# Substitutions in a minibinder against a putative oxidoreductase

A tryptophan in a loop marked the site on the target, a putative oxidoreductase from Pseudomonadota, where a 75-residue minibinder was placed. All complexes were modelled, and the binding outcomes drawn from them were predictions rather than measurements.

Target sequence: MIRLTRRQFGKATAATTAALALFGTKAIAEPSSIQYVKFPDGSHAPALGQGTFRLAEGRRPAEQEESALKTGIALGMTLLDTAEMYGDGSAEAMIGRVIAGERKNVYLVSKVLPYHATAQGIRKACNASLSRMGTQYLDLFLLHWRDSSTDLKEVVNTFEELRQSGQIRRWGVSNFEISDLEELFAIPGGEQCVTNQVRYSLMDRNIEQDLIPWCEKHGLPIMAYSPLGKGSLLKNDTLISVATRLKCTPAAVAIAWTMRNGETISIPSAGSSEHVKENAKALSLKLTIDDLRELDKAFPI

Starting binder: MTKEEKEEELLKDLRGLMSIVAFQIEMLELDKGSPYSTEKDIKMDQKDIEELEEEAEELYEESGGKLPLSTFKSF

Co-folded model of the target and the binder:
Amino acid sequence: MIRLTRRQFGKATAATTAALALFGTKAIAEPSSIQYVKFPDGSHAPALGQGTFRLAEGRRPAEQEESALKTGIALGMTLLDTAEMYGDGSAEAMIGRVIAGERKNVYLVSKVLPYHATAQGIRKACNASLSRMGTQYLDLFLLHWRDSSTDLKEVVNTFEELRQSGQIRRWGVSNFEISDLEELFAIPGGEQCVTNQVRYSLMDRNIEQDLIPWCEKHGLPIMAYSPLGKGSLLKNDTLISVATRLKCTPAAVAIAWTMRNGETISIPSAGSSEHVKENAKALSLKLTIDDLRELDKAFPI
Amino acid sequence: MTKEEKEEELLKDLRGLMSIVAFQIEMLELDKGSPYSTEKDIKMDQKDIEELEEEAEELYEESGGKLPLSTFKSF
Repeated sequence: MIRLTRRQFGKATAATTAALALFGTKAIAEPSSIQYVKFPDGSHAPALGQGTFRLAEGRRPAEQEESALKTGIALGMTLLDTAEMYGDGSAEAMIGRVIAGERKNVYLVSKVLPYHATAQGIRKACNASLSRMGTQYLDLFLLHWRDSSTDLKEVVNTFEELRQSGQIRRWGVSNFEISDLEELFAIPGGEQCVTNQVRYSLMDRNIEQDLIPWCEKHGLPIMAYSPLGKGSLLKNDTLISVATRLKCTPAAVAIAWTMRNGETISIPSAGSSEHVKENAKALSLKLTIDDLRELDKAFPI
Repeated sequence: MTKEEKEEELLKDLRGLMSIVAFQIEMLELDKGSPYSTEKDIKMDQKDIEELEEEAEELYEESGGKLPLSTFKSF
């Protein structure tokens, strides 16, 4: 039933007036805007956020970078993704200045390093992040990655302690492979993990073969970091052609592509209001089936 | 703290630092050629990596020239 028109579909499902009204309103997809992604805990997170890697390191005037973050918040990019590692805490401190008096309008994500991932280390890292950002809670706290020294049982138990105390609303992981996720979910409390943040872009599609299907089966949304890929991505002729046809930018197309199924949060970084505005166009962008086929040809798995 | 415990902590710190360096190198490669990055940004990325590598060399020499045997994260 791939080619039914809206009217024909409505007639096919209209067994009663009440059934048509219900299915009609739910069967009509939102006209283009994927604004939120649902987490396994029933909560919702903004589908397009702002990465903060390399911010607050003196690359640009601090006020320019802060203005860019505020511009993104005003445009609906209200998820801020940071980490204790970013600028050795300076990115978090900048976020603290940006969100002062506006904490409720922001979905705040930070991360703990695996080398701090003992019970006491996680408590210390979480408290330091809360202090640098001038807040009493994080919306989402991630283990940034794991290595062979990481005790996931200790991580889960400590994250659950922080969640029950209200210092974090929920937690997840980053850079986890399927075997890591299987180990995690075998730990009591591990089922509280709400996301895995991983590298994903038109140039980094390998996770579509195994990790994404695994995550979909387990109801685990991903967060896509580096959705703009390597610098050569935005210069690709096919991506530029699609963007020109849609009267937007290659960046907006690349970001919208990562978000296309409604279950991926995308977190592009930008240090200027201009680039943030270009990225924000992804929120209203609609890729057609033909657009997706064209991109699949140019960027095979 | 015993000498053995100090050595283990030092090698853990070195492995952690080497993983951060690997992350920074991967992010440098993403920045190269990006219209969102300037040549100044690339030079700052390189300088940050050099400073971390110098710190890793100091820990390596303090460890007596031992390297951690466990794998560190690839990005």

Initially, binder helix 1 lay against target Trp145, Phe53 and Met85. The following loop reached target Leu228 and His275, helix 2 faced target Arg54, Arg59 and Arg60, and the tail returned to Trp145. Each design was compared with the parent sequence, the highest-ranked binder up to that point.

## Helix 1 and the loops

F23Y added a hydroxyl to binder Phe23, which rested against target Phe53, Met85 and Tyr86. Computed binding went down. No reliable pose emerged, although a polar group may have been costly in these largely nonpolar surroundings.

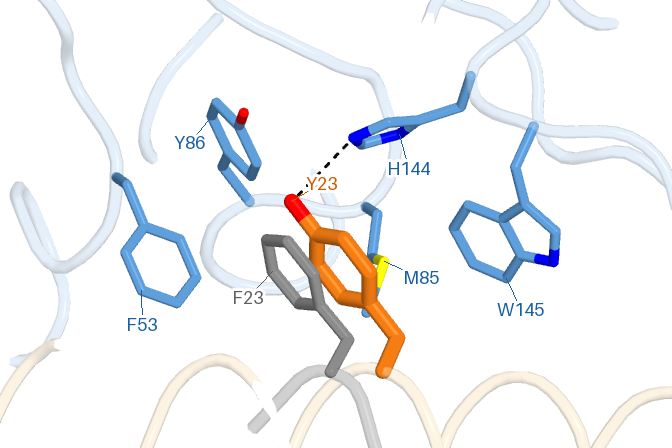
F23Y near target Phe53, Met85 and Tyr86, with the old side chain gray, the new one orange and target residues blue. Only one of the repeated predictions is pictured each time, with dashes for its possible hydrogen bonds; the text follows the consensus of the predictions, so the two can differ.

Y36H and K73V altered two binder loop residues. Tyr36 had contacted target Leu228 and Ala270 and hydrogen-bonded to Asn279 and the His275 backbone, while Lys73 had touched target Trp145 and Asn175. The pair was predicted to be strongly deleterious. The complex could not be modelled with confidence, and either substitution could have been responsible.

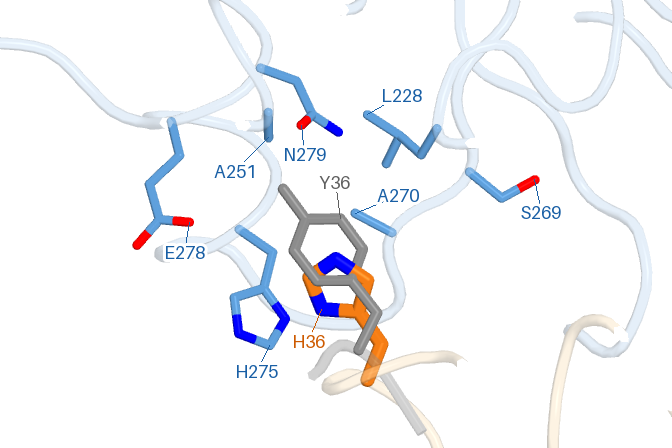
Y36H among target Leu228, His275 and Asn279.

In the binder's central loop, S34D replaced a serine that only grazed target Gly231. This design ranked lower. The aspartate found no stable partner, and the contacts did not explain the decline.

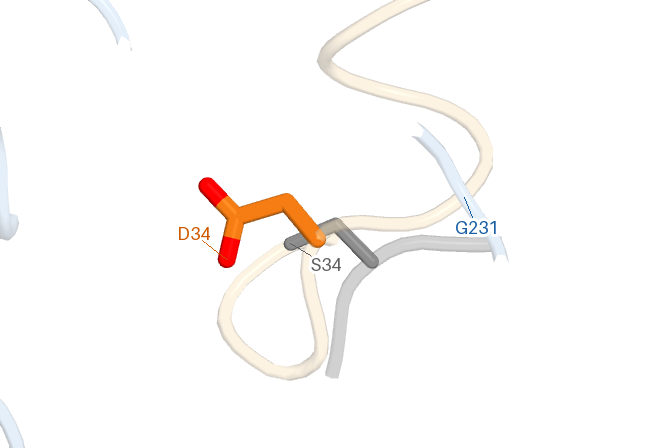
S34D beside target Gly231.

## Helix 2 and the loops

D41E lengthened a helix 2 residue that bonded to target Arg59 and Arg60, and K73L removed the tail lysine from target Trp145 and Asn175. The predicted effect was positive, and both entered the parent sequence. Binder Glu41 kept the Arg60 salt bridge and lay against Arg59, whereas Leu73 had no lasting contact. Elsewhere, binder Leu30 gained a backbone hydrogen bond with target Gly231. Neither substitution could be credited alone.

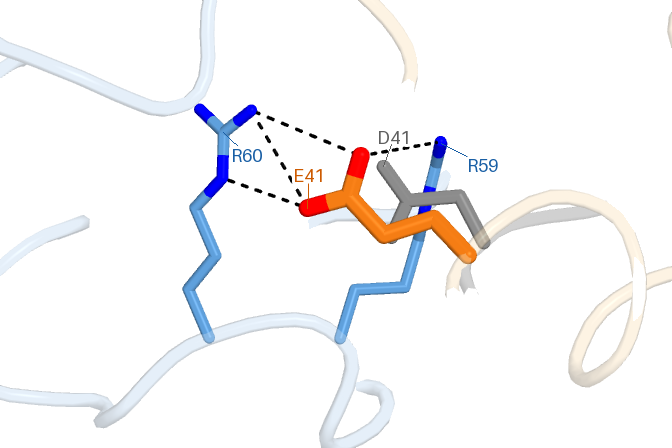
D41E with target Arg59 and Arg60.

G33A changed a glycine at the end of helix 1 that skimmed target Gly231 and Lys235. It came with Y36R, which replaced the tyrosine seated among target Leu228, Leu234, His275, Glu278 and Asn279. Together they lowered computed binding. Binder Ala33 made a backbone hydrogen bond to Lys235, and Arg36 formed a salt bridge with Glu278 but lost Leu228 and the His275 backbone bond. The charge pair may not have repaid the loss of the ring.

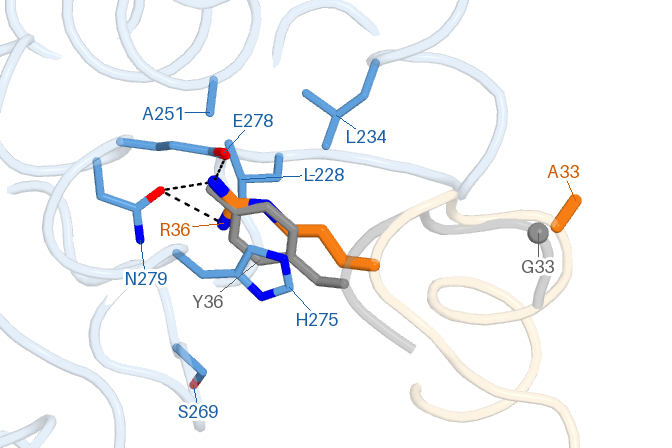
Y36R and G33A, with target Leu228, His275 and Glu278.

## Along the helices

Binder Gln24, which lay against target Phe53 in the parent sequence, was shortened by Q24V. The design ranked far higher and was carried forward. Val24 met target Met85, and the pose shifted, bringing binder Asp13 and Leu17 onto target Tyr115 as binder Phe23 left Phe53. A compact nonpolar side chain probably let helix 1 settle more favorably on this hydrophobic surface.

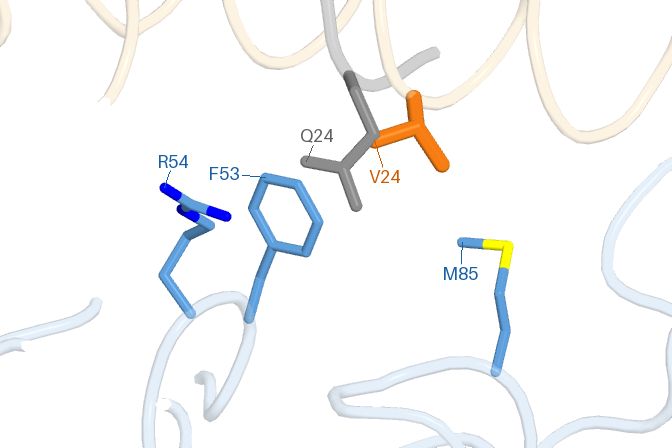
Q24V near target Phe53, Arg54 and Met85.

The next design combined G33R, S34T and D48N. Binder Gly33 had shared a backbone hydrogen bond with target Gly231, Ser34 had brushed the same loop, and Asp48 had paired with target Arg54. Computed binding fell sharply. In a shifted pose, Arg33 kept the backbone bond, while Thr34 and Asn48 made only glancing contacts. Losing the Arg54 salt bridge was a plausible cause, though it was not isolated.

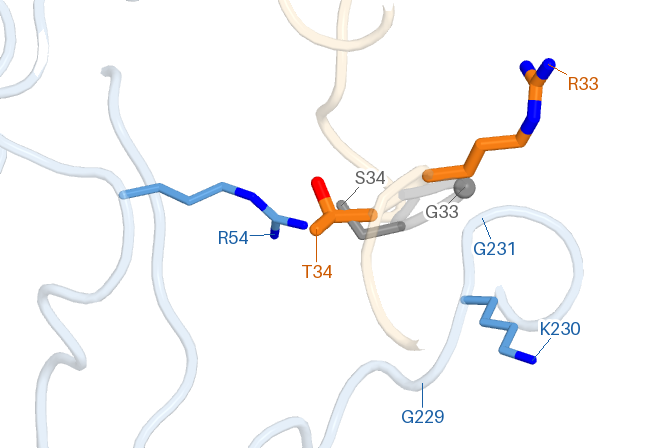
G33R and S34T near target Arg54, Lys230 and Gly231.

K12E reversed a helix 1 charge at the fringe of target Ser149, and L28V trimmed a leucine resting on target Phe53 and Arg54. The predicted effect was negative. Binder Glu12 stayed peripheral, Val28 reached only Arg54, and binder Asp13 and Ser19 lost their hydrogen bonds to target Tyr115 and Trp145. Either the shorter side chain or the new charge may have loosened the helix.

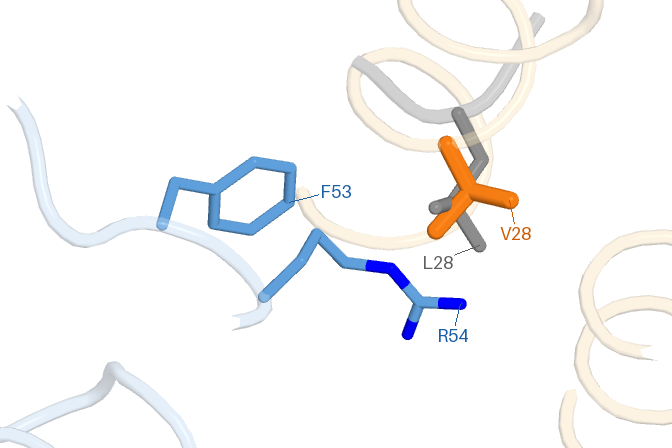
L28V beside target Phe53 and Arg54.

G33A was then made alone, at the glycine bonded to the backbone of target Gly231. It was predicted to be beneficial and was retained. Binder Ala33 preserved that bond and added contact with target Lys230, while binder Asp31 moved from target Arg199 and Ser226 to Phe53, Arg54 and Arg59. The methyl group likely improved packing and may have steadied the helix end.

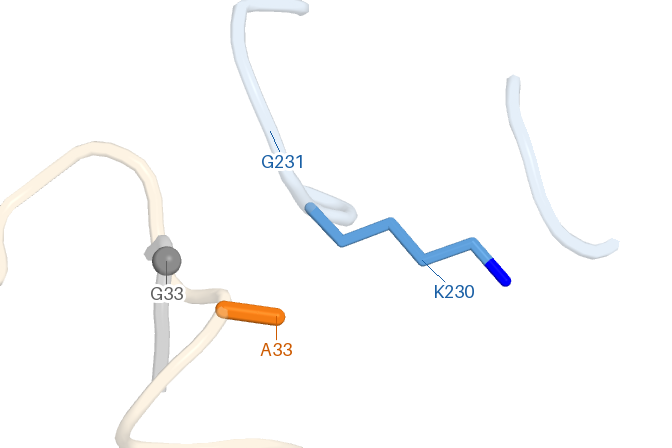
G33A with target Lys230 and Gly231.

## The central loop and its flanking helices

Y36R was paired with L73K. Binder Tyr36 occupied the target pocket formed by Leu228, Ala270, His275, Glu278 and Asn279, and Leu73 had no steady partner. The design ranked below the parent sequence. Arg36 held only His275 and Asn279, and binder Lys73 scarcely reached target Glu177. Poorer filling of the pocket was a likely contributor.

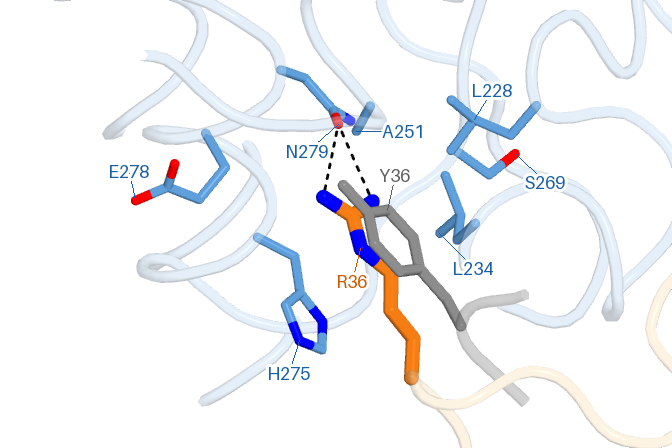
Y36R among target Leu228, His275 and Asn279.

D13E, L30Y and K40L were introduced together. Binder Asp13 had hydrogen-bonded to target Tyr115, Leu30 had leaned on target Arg199, and Lys40 had lightly touched target Arg59. The predicted effect was strongly negative. With no dependable pose, the loss could not be traced to particular contacts.

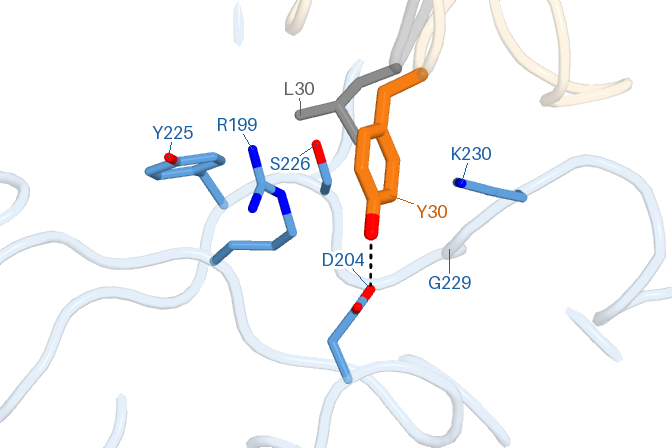
L30Y near target Arg199, Tyr225 and Lys230.

Another design carried F23A, A33M and E41G. In the parent sequence, Phe23 sat against target Met85, His144 and Trp145, Ala33 against target Lys230 and Gly231, and Glu41 against target Arg59 and Arg60. It ranked far lower and could not be placed reliably. Removing an aromatic ring, crowding the helix end or giving up a salt bridge could each have contributed.

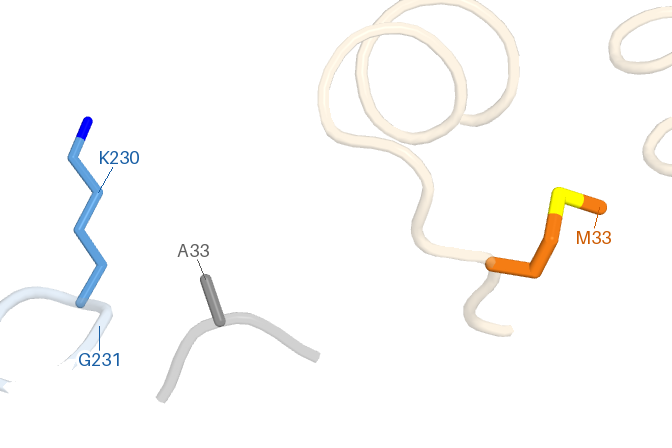
A33M laid onto the parent's pose, beside target Lys230 and Gly231.

On its own, L30Y enlarged the binder leucine that rested on target Arg199. It was predicted to be neutral and was not kept. Tyr30 touched target Lys230 as well as Arg199, but binder Asp31 lost contact with target Arg54, perhaps offsetting the gain. This tolerance suggested that the earlier loss with L30Y involved D13E or K40L.

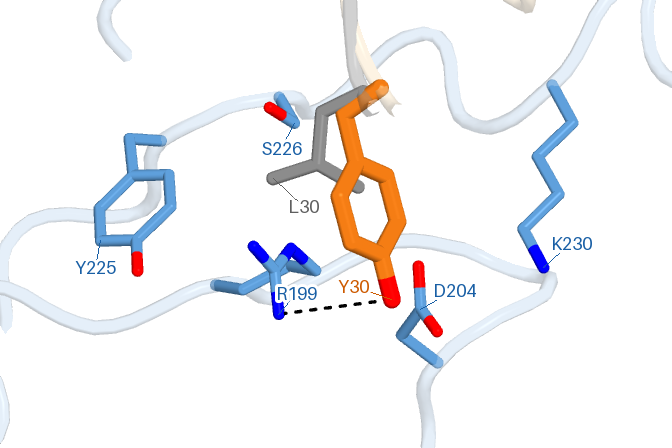
L30Y with target Arg199, Tyr225 and Lys230.

E26Y replaced a helix 1 glutamate that then had no stable contact, and Y36R replaced the tyrosine in the target's Leu228 and His275 pocket. Computed binding went down. Binder Tyr26 hydrogen-bonded to target Arg199 and met Tyr225, while Arg36 paired with target Glu278 but lacked the Ala270 contact and the His275 backbone bond. The new interactions apparently did not make up for those lost.

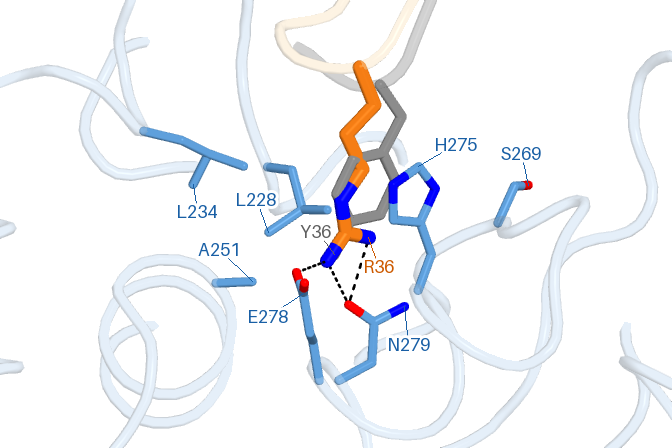
Y36R near target Leu228, Leu234 and Glu278.

Y36R was also examined singly, removing only the binder tyrosine and its packing and hydrogen bonds in that pocket. The substitution was predicted to be strongly deleterious. Arg36 bridged to target Glu278 but no longer touched Leu228 or Ala270, and helix 1 lost hydrogen bonds to target Tyr115 and Trp145. The pocket seemed to prefer a rigid ring with a polar tip to a flexible cation, consistent with every design that altered this position.

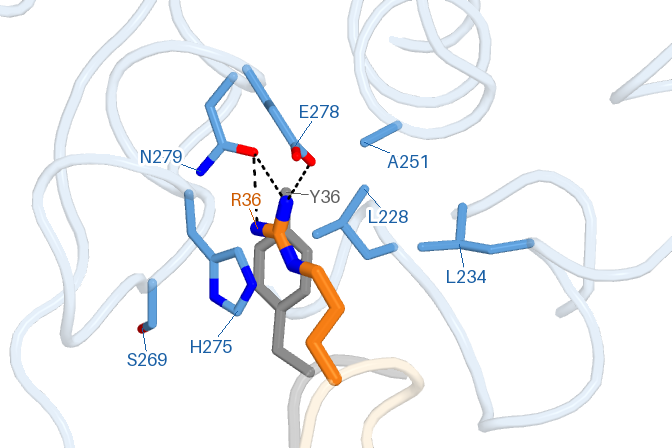
Y36R with target His275, Glu278 and Asn279.

## Helix 2 and the tail

E41D and L73K restored two starting residues, and F75Y changed the binder's C-terminal residue. Glu41 had engaged target Arg59 and Arg60, whereas Leu73 and Phe75 had no persistent contacts. The design ranked higher, and all three were kept. Binder Asp41 formed salt bridges with both arginines, Lys73 paired with target Glu177, and the Tyr75 backbone hydrogen-bonded to target Ser148. Binder Phe72 also settled onto target Trp145 and Asn175. Better anchoring of the tail and helix 2 may have explained the gain, but the substitutions were not separated.

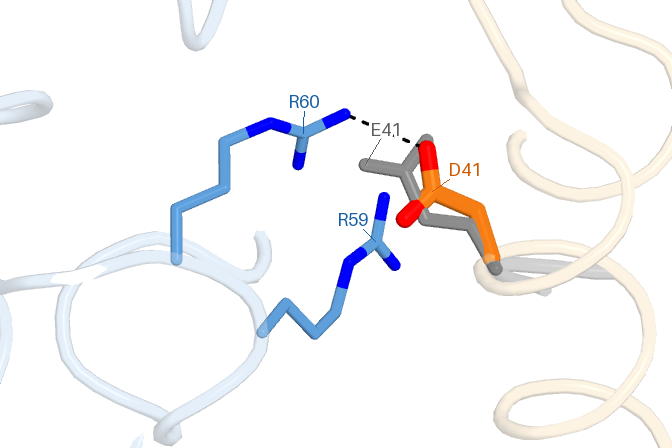
E41D with target Arg59 and Arg60.

## The whole interface

That design was the best overall. It differed from the start by Q24V, G33A and F75Y, ranked far above it in predicted binding, and had a confidently modelled interface.

Final binder: MTKEEKEEELLKDLRGLMSIVAFVIEMLELDKASPYSTEKDIKMDQKDIEELEEEAEELYEESGGKLPLSTFKSY

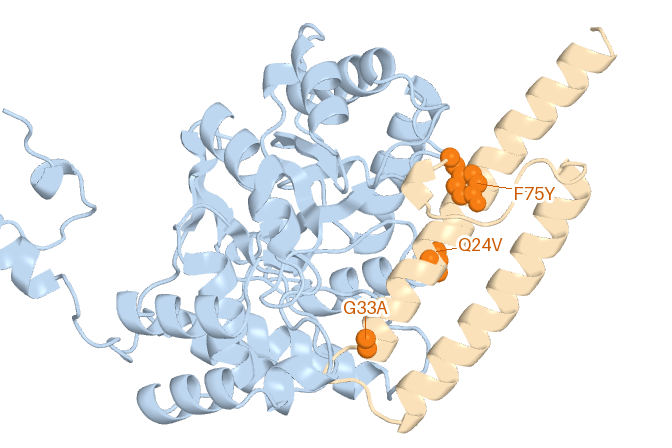
The final complex, with the target pale blue, the binder pale orange and side chains that differ from the start as orange spheres.

The predictions favored a largely nonpolar face on helix 1, with binder Ile20, Phe23, Val24, Met27 and Leu28 covering target Phe53, Met85, Tyr115 and Trp145, edged by hydrogen bonds from binder Asp13 and Ser19. Small nonpolar side chains, valine at 24 and alanine at 33, gave the gains traceable to single substitutions. In the central loop, position 36 favored tyrosine, which combined ring packing with hydrogen bonds to target Glu278 and Asn279.

On helix 2, the favored designs presented acids at 41, 45 and 48 to target Arg54, Arg59 and Arg60, with either aspartate or glutamate serving at 41. Binder position 30 accepted leucine or tyrosine, and Lys73 and Tyr75 in the tail were supported only in combination.

The predictions argued against arginine at 36, even with its new salt bridge, and against tyrosine at 23 and aspartate at 34. Shrinking binder Phe23 or Leu28 and removing the helix 2 acids also appeared unfavorable, although those changes were made only alongside others.